# Minibinder substitutions against a MutT/NUDIX family protein

The target is a MutT/NUDIX family protein.

Target sequence: MGRLIRNSAKALIIKNGKMLAIKLQENGEVWYIMPGGGQETEELLPDAACREVSEELGISVTPKELVFAVEGVHGERFHRVDLVFLCEYVAEIPNTALHGDTNQIGYDWLDIKTLNTQPLYPSKLRRQIMNLYEGKPHKVYLGNEEAGDPECLE

Starting binder sequence: NIMEELRDAVRRLFAKGLEVGRAVFRASRPVVKSGDAGEAERAAREIVAKHGLTEEDLRDILLLLNYMRENPEDRSVDSMFIAMLAMNY

Computed backbone of the complex, before any changes:
């Protein structure tokens, strides 16, 4: 049986000209992905985005429009379809005294004005998020992530 | 062109398995740091042996490691590896 196709609901969360991103490290390299994760059975995509954001980041958001779709067809574990929703930040969800948002190794707020030079993946999102934030036309369906070029792709 | 060749090599290695792609990416750090062609050869052969890979795979691994060693300022190949890793998150 081939790899499953999996919907991932992602949240674009913008505050003060920055977007929230999950911080990862591999081989000494820092890089970022959109917050969110796999859609579950009987779960609507916006609800999946909200759930994953609360689980990963301890914050509450209100999902709005679906703004992007991008695929990762060559993933070894699954063929991923990322569905990105614009989300309004609502509040931090109090959890423990050890959760300091600005110092957590697991996320950063990325400056949208320079996003095209930052290691956000899928890389096809960089220019399109900048366009959306600036009120410029943007594409909704971005195709398959083939990135290997830091400047990425229009 | 060289960038398409590198991208295709990265994709072929990840098609062999996520851990194969990850192993090559991790081996690139000491190879680039040392600048040593011998380190690239040893790392590539170790990965081939560990994962039961072929001589064609060895050529792909060496292409990538040597390009990164010879062009340490060019982070394009690092970006290719990271893009493939990110698809599995």
């Amino acid at each position: 049986m081939g790899r499953l196709i999996r919907n991932s609901a992602k949240a674009l969360i913008i505050k003060n000209g920055k977007m929230l991103a999950i911080k990862l490290q591999e081989n000494g390299e820092v890089w970022y992905i959109m917050p969110g994760g796999g859609q579950e059975t009987e779960e609507l995509l916006p609800d999946a985005a909200c759930r994953e954001v609360s689980e990963e980041l301890g914050i509450s958001v209100t999902p709005k429009e679906l703004v992007f779709a991008v695929e990762g067809v060559h993933g070894e574990r699954f063929h991923r379809v990322d569905l990105v929703f614009l989300c309004e930040y609502v509040a931090e969800i109090p959890n423990t005294a050890l959760h300091g948002d600005t110092n957590q190794i697991g996320y950063d707020w990325l400056d949208i004005k320079t996003l095209n030079t930052q290691p956000l993946y899928p890389s096809k999102l960089r220019r399109q998020i900048m366009n959306l934030y600036e009120g410029k036309p943007h594409k909704v369906y971005l195709g398959n992530e083939e990135a290997g070029d830091p400047e990425c792709l229009e | 062109n060289i960038m398409e060749e590198l991208r295709d090599a990265v994709r072929r290695l990840f098609a062999k398995g996520l851990e194969v792609g990850r192993a090559v990416f991790r081996a690139s750090r000491p190879v680039v740091k040392s600048g040593d062609a011998g380190e690239a050869e040893r790392a590539a052969r170790e990965i081939v042996a560990k994962h039961g890979l072929t001589e064609e795979d060895l050529r792909d691994i060496l292409l990538l490691l040597n390009y990164m060693r010879e062009n340490p300022e060019d982070r394009s190949v690092d970006s290719m590896f990271i893009a493939m890793l990110a698809m599995n998150y």

However plausible they look, all structures and binding effects here are computed predictions, not measurements.

## Binder helices 1, 2 and 5

The predicted affinity conferred by p.Arg26Leu/p.Arg29Gln trails that of the starting binder, which remains the reference (the best design so far, on which each variant is built). The binder's arginines form salt bridges with target Glu26 and Glu29, and Arg29 also hydrogen-bonds to the backbone of target Asn27. Their replacements merely rest against Asn27. Losing these polar contacts may be the cost, but neither substitution can be blamed alone.

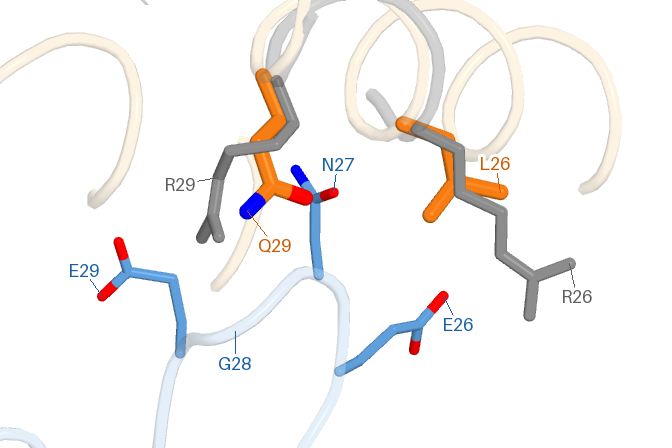
The p.Arg26Leu/p.Arg29Gln substitutions near target Glu26, Asn27 and Glu29, with old side chains gray, new ones orange and target residues blue. These views use one predicted model apiece and draw its polar contacts as dashes; some don't hold up in repeat predictions, and the text doesn't count them.

In terms of predicted binding, p.Ala9Arg leaves the binder on par with the reference. Neither side chain at this helix 1 position makes lasting contact with the target, so the added charge seems to have no partner. Ala9 stays.

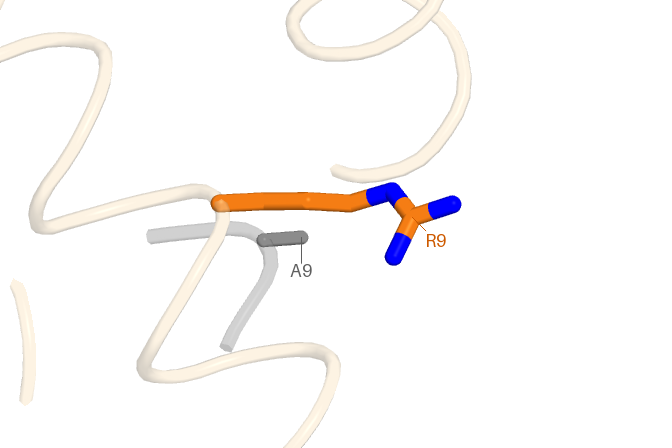
The site of p.Ala9Arg, with no target residue close enough to draw.

The p.Ser79Arg variant's computed affinity is maintained. On helix 5, binder Ser79 only grazes target Tyr121, whereas arginine reaches target Asp149 and forms a salt bridge. The new pairing brings no net benefit, perhaps because charged groups must give up water to meet, and it is not carried forward.

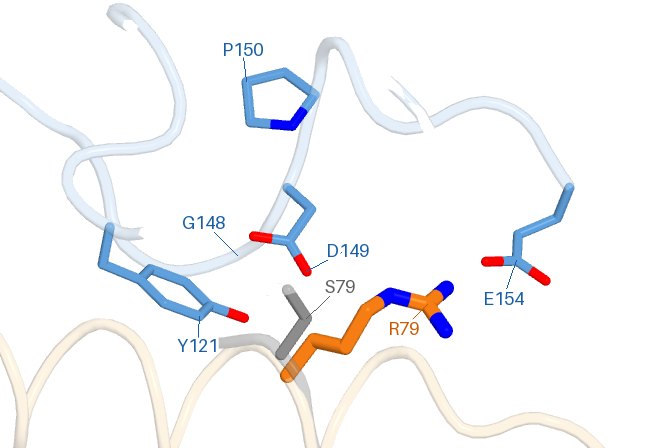
The p.Ser79Arg substitution beside target Tyr121 and Asp149.

The binder is next altered by p.Arg26Thr/p.Asn88Arg, and its modelled grip stays as it was. Binder Thr26 hydrogen-bonds to target Asn27 instead of pairing with target Glu26. Binder Arg88 picks up a salt bridge to that glutamate while abandoning the asparagine's contacts with target Gly75, Glu76 and Arg77. Gains and losses may cancel, and the reference is unchanged.

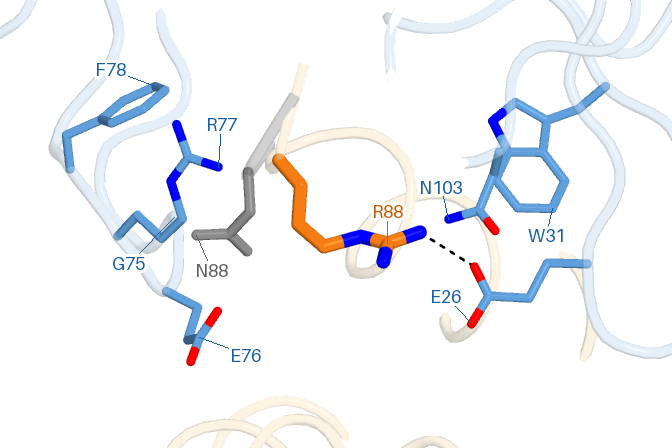
The p.Asn88Arg substitution with target Glu26, Gly75, Glu76 and Arg77.

Following p.Ser79His, the binder is expected to bind as strongly as before. Histidine exchanges the serine's glancing contact with target Tyr121 for packing against target Leu153. That contact appears to add little, so serine is retained.

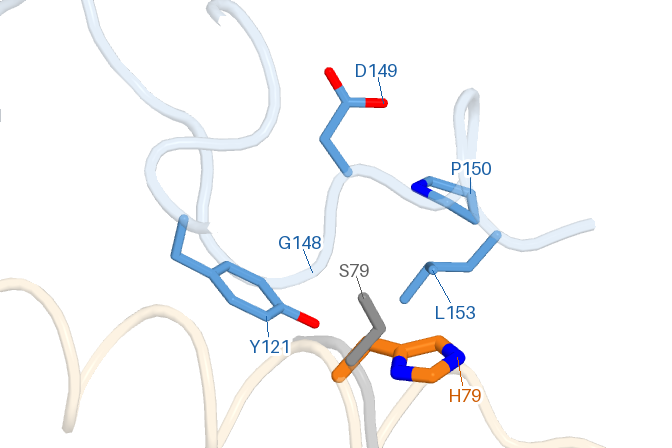
The p.Ser79His substitution near target Tyr121 and Leu153.

For the p.Arg29Gln/p.Ser79Tyr design, predicted binding is on par with the reference. Binder Tyr79 lies against target Leu153, as histidine does. Binder Gln29 loses the salt bridge to target Glu29 but this time preserves both the packing and the backbone hydrogen bond with target Asn27. A charge at position 29 therefore looks dispensable in this setting. Neither substitution is kept.

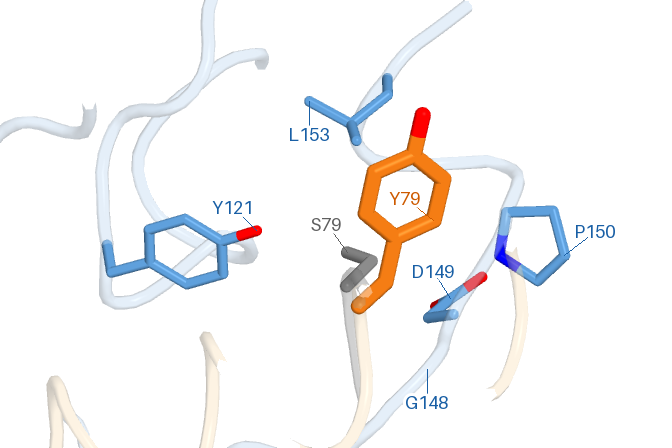
The p.Ser79Tyr substitution near target Tyr121, Pro150 and Leu153.

The computed affinity conferred by p.Arg29His/p.Asn88Leu falls below that of the reference. Binder His29 only brushes target Asn27, without the arginine's hydrogen bond or salt bridge. Binder Leu88 has no side-chain group to replace the asparagine's hydrogen bonds to the backbone of target Glu76 and Arg77. Weakening both sites together may explain the decline, and the pair is dropped.

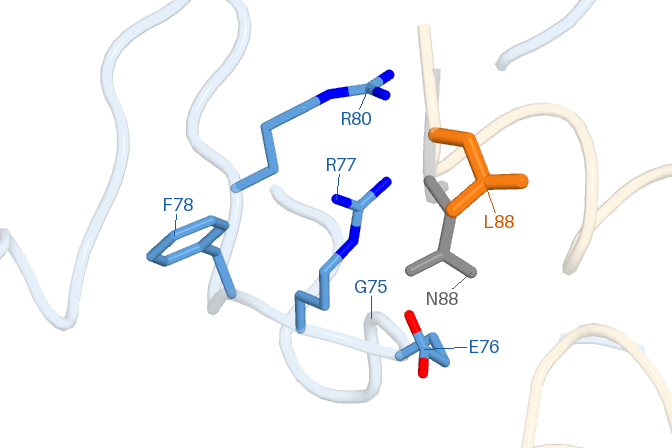
The p.Asn88Leu substitution beside target Glu76, Arg77 and Arg80.

As far as modelled binding goes, p.Ser76Thr makes the binder equivalent to the reference. Neither serine nor threonine engages the target consistently from here, so the extra methyl group probably has nothing to contribute. The starting binder is still the reference.

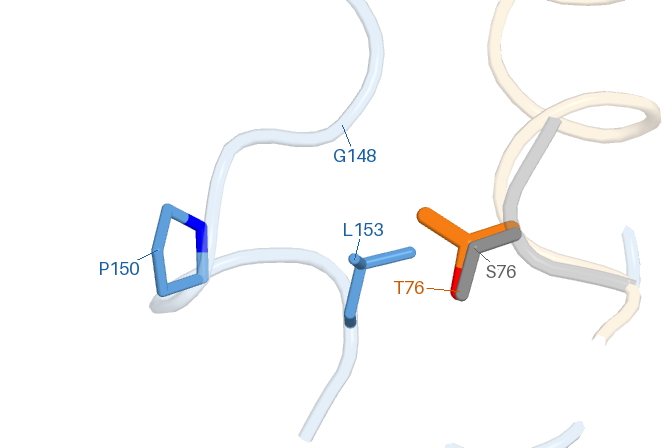
The p.Ser76Thr substitution with target Gly148, Pro150 and Leu153.

## The binder's C-terminal end

The p.Met87Trp variant's predicted affinity increases. Binder Met87 lies against target Gly72, His74 and Glu145. Tryptophan spreads across target strand residues Val70, Glu71, Gly72, Arg80 and Asp82, plus loop residues Pro122 and Glu145, and its backbone hydrogen-bonds to Arg80. The broad, rigid indole probably fills this site better than a slender methionine. Elsewhere, binder Arg7, Val10 and Met84 gain packing against target Pro150, Ala147 and Glu146, respectively. This design becomes the reference.

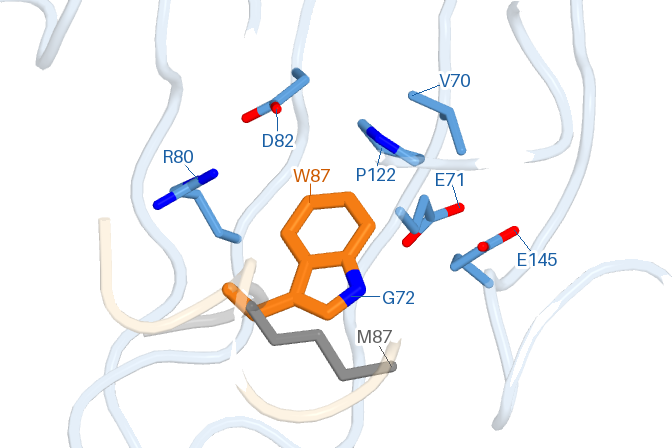
The p.Met87Trp substitution among target Val70, Gly72, Arg80, Pro122 and Glu145.

When p.Trp87Thr is applied to the new reference, its modelled grip loosens. Threonine retains the backbone hydrogen bond to target Arg80, but its packing shrinks to target Gly72. Since that bond survives, the tryptophan's advantage likely comes from the surface its side chain covers. Trp87 stays.

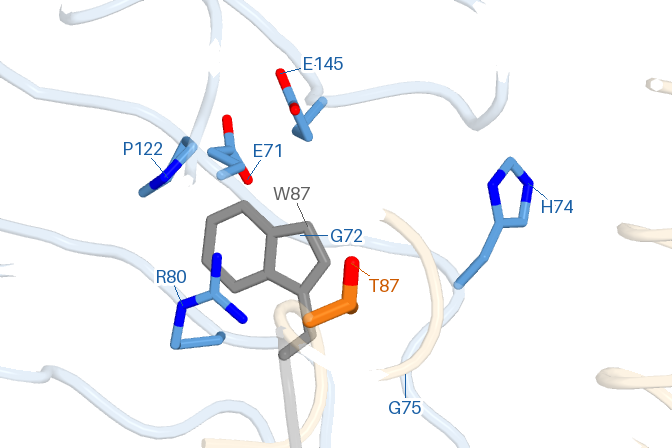
The p.Trp87Thr substitution facing target Gly72, Arg80 and Glu145.

Following p.Tyr89Phe, the binder is predicted to hold the target as firmly as before. Removing the hydroxyl from the binder's last residue eliminates hydrogen bonds to target Glu26 and Asn103, while the ring still sits against target Leu24, Trp31, Asp101 and Asn103. The ring thus seems to matter more than the hydroxyl. The reference keeps tyrosine.

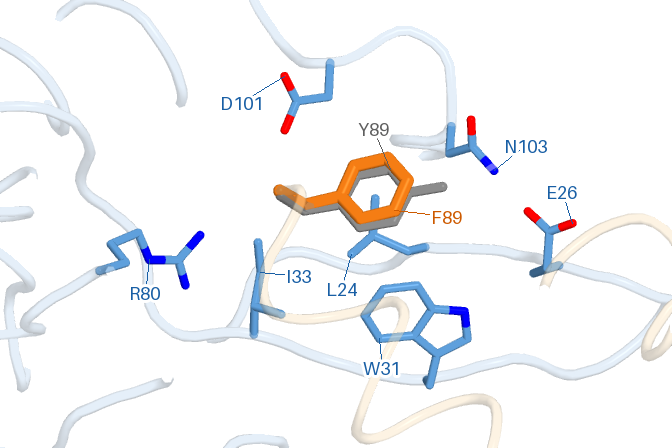
The p.Tyr89Phe substitution among target Leu24, Glu26, Trp31 and Asn103.

## The target-facing sides of helices 1 and 2

The next design carries p.Arg7Tyr/p.Phe25Tyr, and its computed binding matches the reference. Binder Arg7 hydrogen-bonds to the backbone of target Ala147 and touches both Ala147 and Pro150. Tyr7 lacks that bond but leans on target Glu146 and Ala147, which may compensate. Binder Tyr25 reproduces the phenylalanine's contacts with target Glu26 and Asn27. Neither change is adopted.

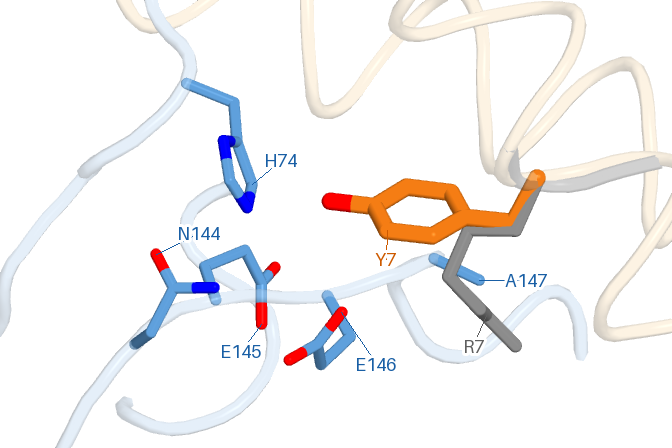
The p.Arg7Tyr substitution near target Glu146 and Ala147, with the old binder laid onto the new pose.

The predicted affinity conferred by p.Arg26Ala exceeds that of the reference. Binder Arg26 gives up its salt bridge with target Glu26, and alanine hardly reaches target Asn27. Next door, binder Phe25 loses its contacts with Asn27 and gains one with target Glu29. These contacts do not readily explain the gain, but they do suggest that a modelled salt bridge need not be an asset. Ala26 joins Trp87 in the reference.

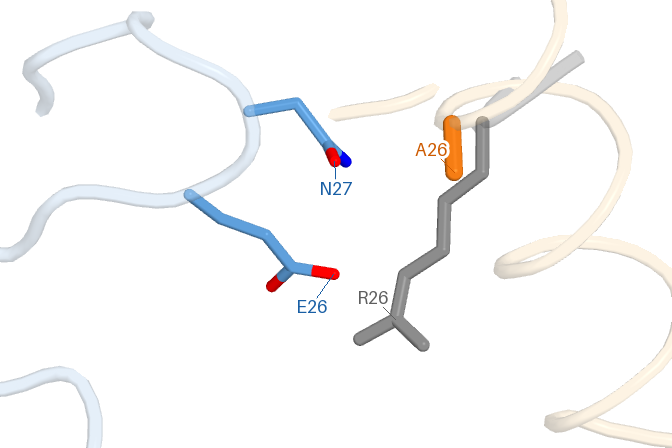
The p.Arg26Ala substitution opposite target Glu26 and Asn27.

In terms of expected binding, p.Arg7Leu makes the binder inferior to the reference. Leucine still touches target Ala147 but loses the hydrogen bond to its backbone and the contact with target Pro150. Binder Val10 and Met84 also lose packing against this loop. Because the earlier Tyr7 design manages without the hydrogen bond, reduced overall contact with the loop is the likelier cause. Arg7 is retained.

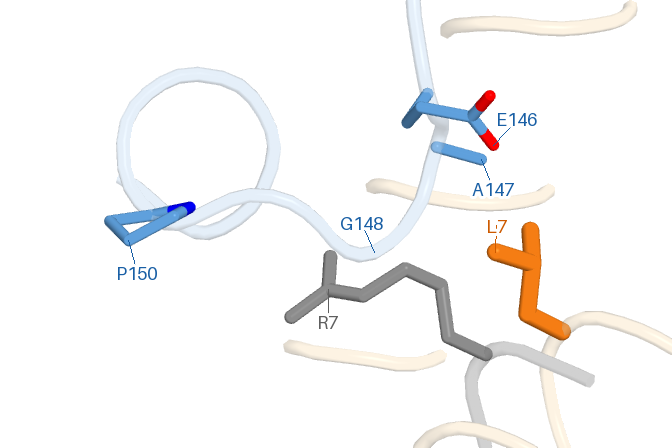
The p.Arg7Leu substitution beside target Glu146, Ala147 and Pro150.

## Along helix 5

The p.Leu85Pro variant's predicted affinity decreases sharply. Binder Leu85 makes only marginal contact with target Glu26, yet the proline design cannot be placed reliably on the target. Proline lacks the amide hydrogen that a helix relies on and restricts the backbone, so it plausibly distorts the segment carrying binder Trp87. Leucine stays.

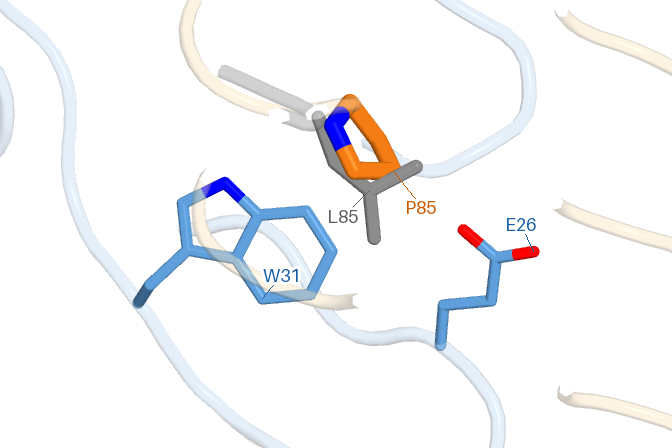
The site of p.Leu85Pro with target Glu26 and Trp31.

The binder is then altered by p.Asp78Ile/p.Ala83Ser, and its modelled grip tightens. Binder Asp78 holds a negative charge close to target Glu29, whereas isoleucine removes that likely repulsion and packs against the glutamate. Binder Ser83 preserves the alanine's contacts with target Tyr121 and Ala147, adding hydrogen bonds to target Glu145 and the backbone of Gly148. The gain comes even though binder Arg11 and Arg29 lose their salt bridges. Either substitution or both could be responsible, and both enter the reference.

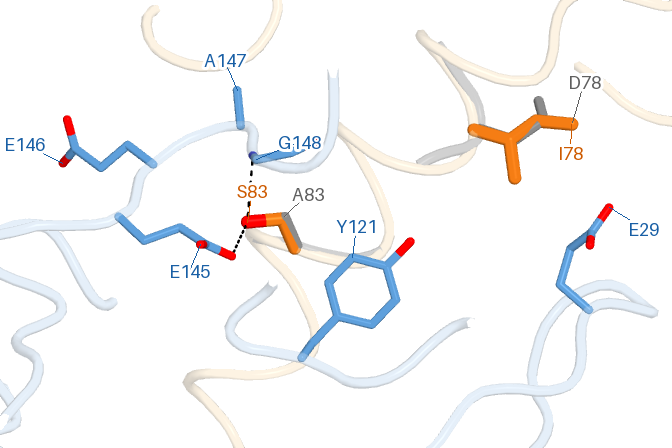
The p.Asp78Ile/p.Ala83Ser substitutions with target Glu29, Tyr121, Glu145 and Gly148.

Following p.Arg75Tyr, the binder is predicted to bind far more weakly. Binder Arg75 forms a salt bridge with target Glu29 that neutral tyrosine cannot supply. This pairing may be especially valuable now that binder Arg29 no longer bridges to the same glutamate, but the variant has no trustworthy bound structure, so the explanation is tentative. Arg75 stays.

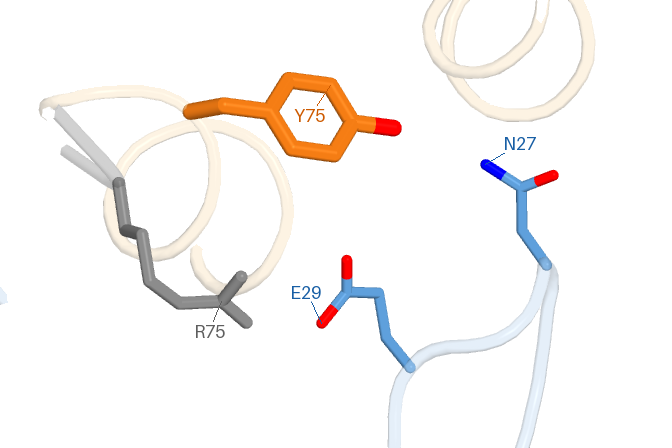
The p.Arg75Tyr substitution near target Asn27 and Glu29, with the variant laid onto the earlier design's pose.

Assessed again in the current background, p.Trp87Thr gives weaker computed binding than the reference. Threonine once more keeps the packing with target Gly72 and the backbone hydrogen bond to target Arg80. It loses the tryptophan's wider packing and, here, a hydrogen bond to the backbone of target Glu145. The intervening substitutions apparently cannot make up for the indole, and Trp87 is kept.

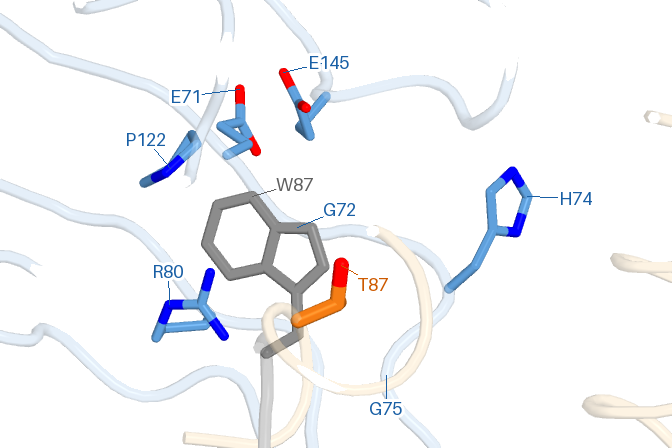
The p.Trp87Thr substitution with target Gly72, Arg80, Pro122 and Glu145.

## The whole interface

The best design overall carries p.Arg26Ala/p.Asp78Ile/p.Ala83Ser/p.Met87Trp. It is predicted to bind far better than the starting binder, and its interface is modelled with confidence.

Final binder sequence: NIMEELRDAVRRLFAKGLEVGRAVFAASRPVVKSGDAGEAERAAREIVAKHGLTEEDLRDILLLLNYMRENPEDRSVISMFISMLAWNY

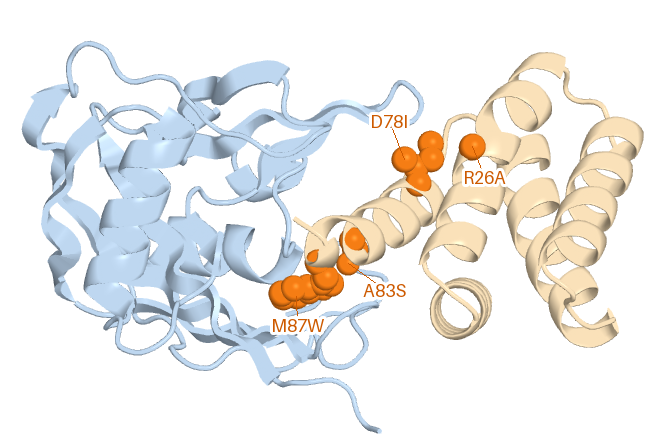
The final complex, with the target pale blue, the binder pale orange and side chains that differ from the start as orange spheres.

The predictions favor an interface carried mainly by binder helix 5 and the residue just beyond it. The clearest preference is for a large aromatic side chain at position 87, where tryptophan covers the target strands around Gly72 and Arg80 and outranks both methionine and threonine. At binder position 89, either tyrosine or phenylalanine supplies a ring against target Leu24 and Trp31.

Near target Glu29, the favored arrangement is a positive binder Arg75 and a nonpolar Ile78, the latter tested only together with the small hydrogen-bonding Ser83. On helix 1, arginine at position 7 suits the target's Ala147 loop better than leucine. On helix 2, alanine is preferred to arginine at position 26, while a side chain at 29 that hydrogen-bonds to the backbone of target Asn27 appears useful, though that evidence comes from paired substitutions.

The predictions argue against proline at binder position 85, a small side chain at 87, trading Arg75 for tyrosine and, probably, an acidic residue next to target Glu29. The changes tried at binder positions 9, 76 and 79 offer no predicted gain, even where they add a salt bridge or new packing.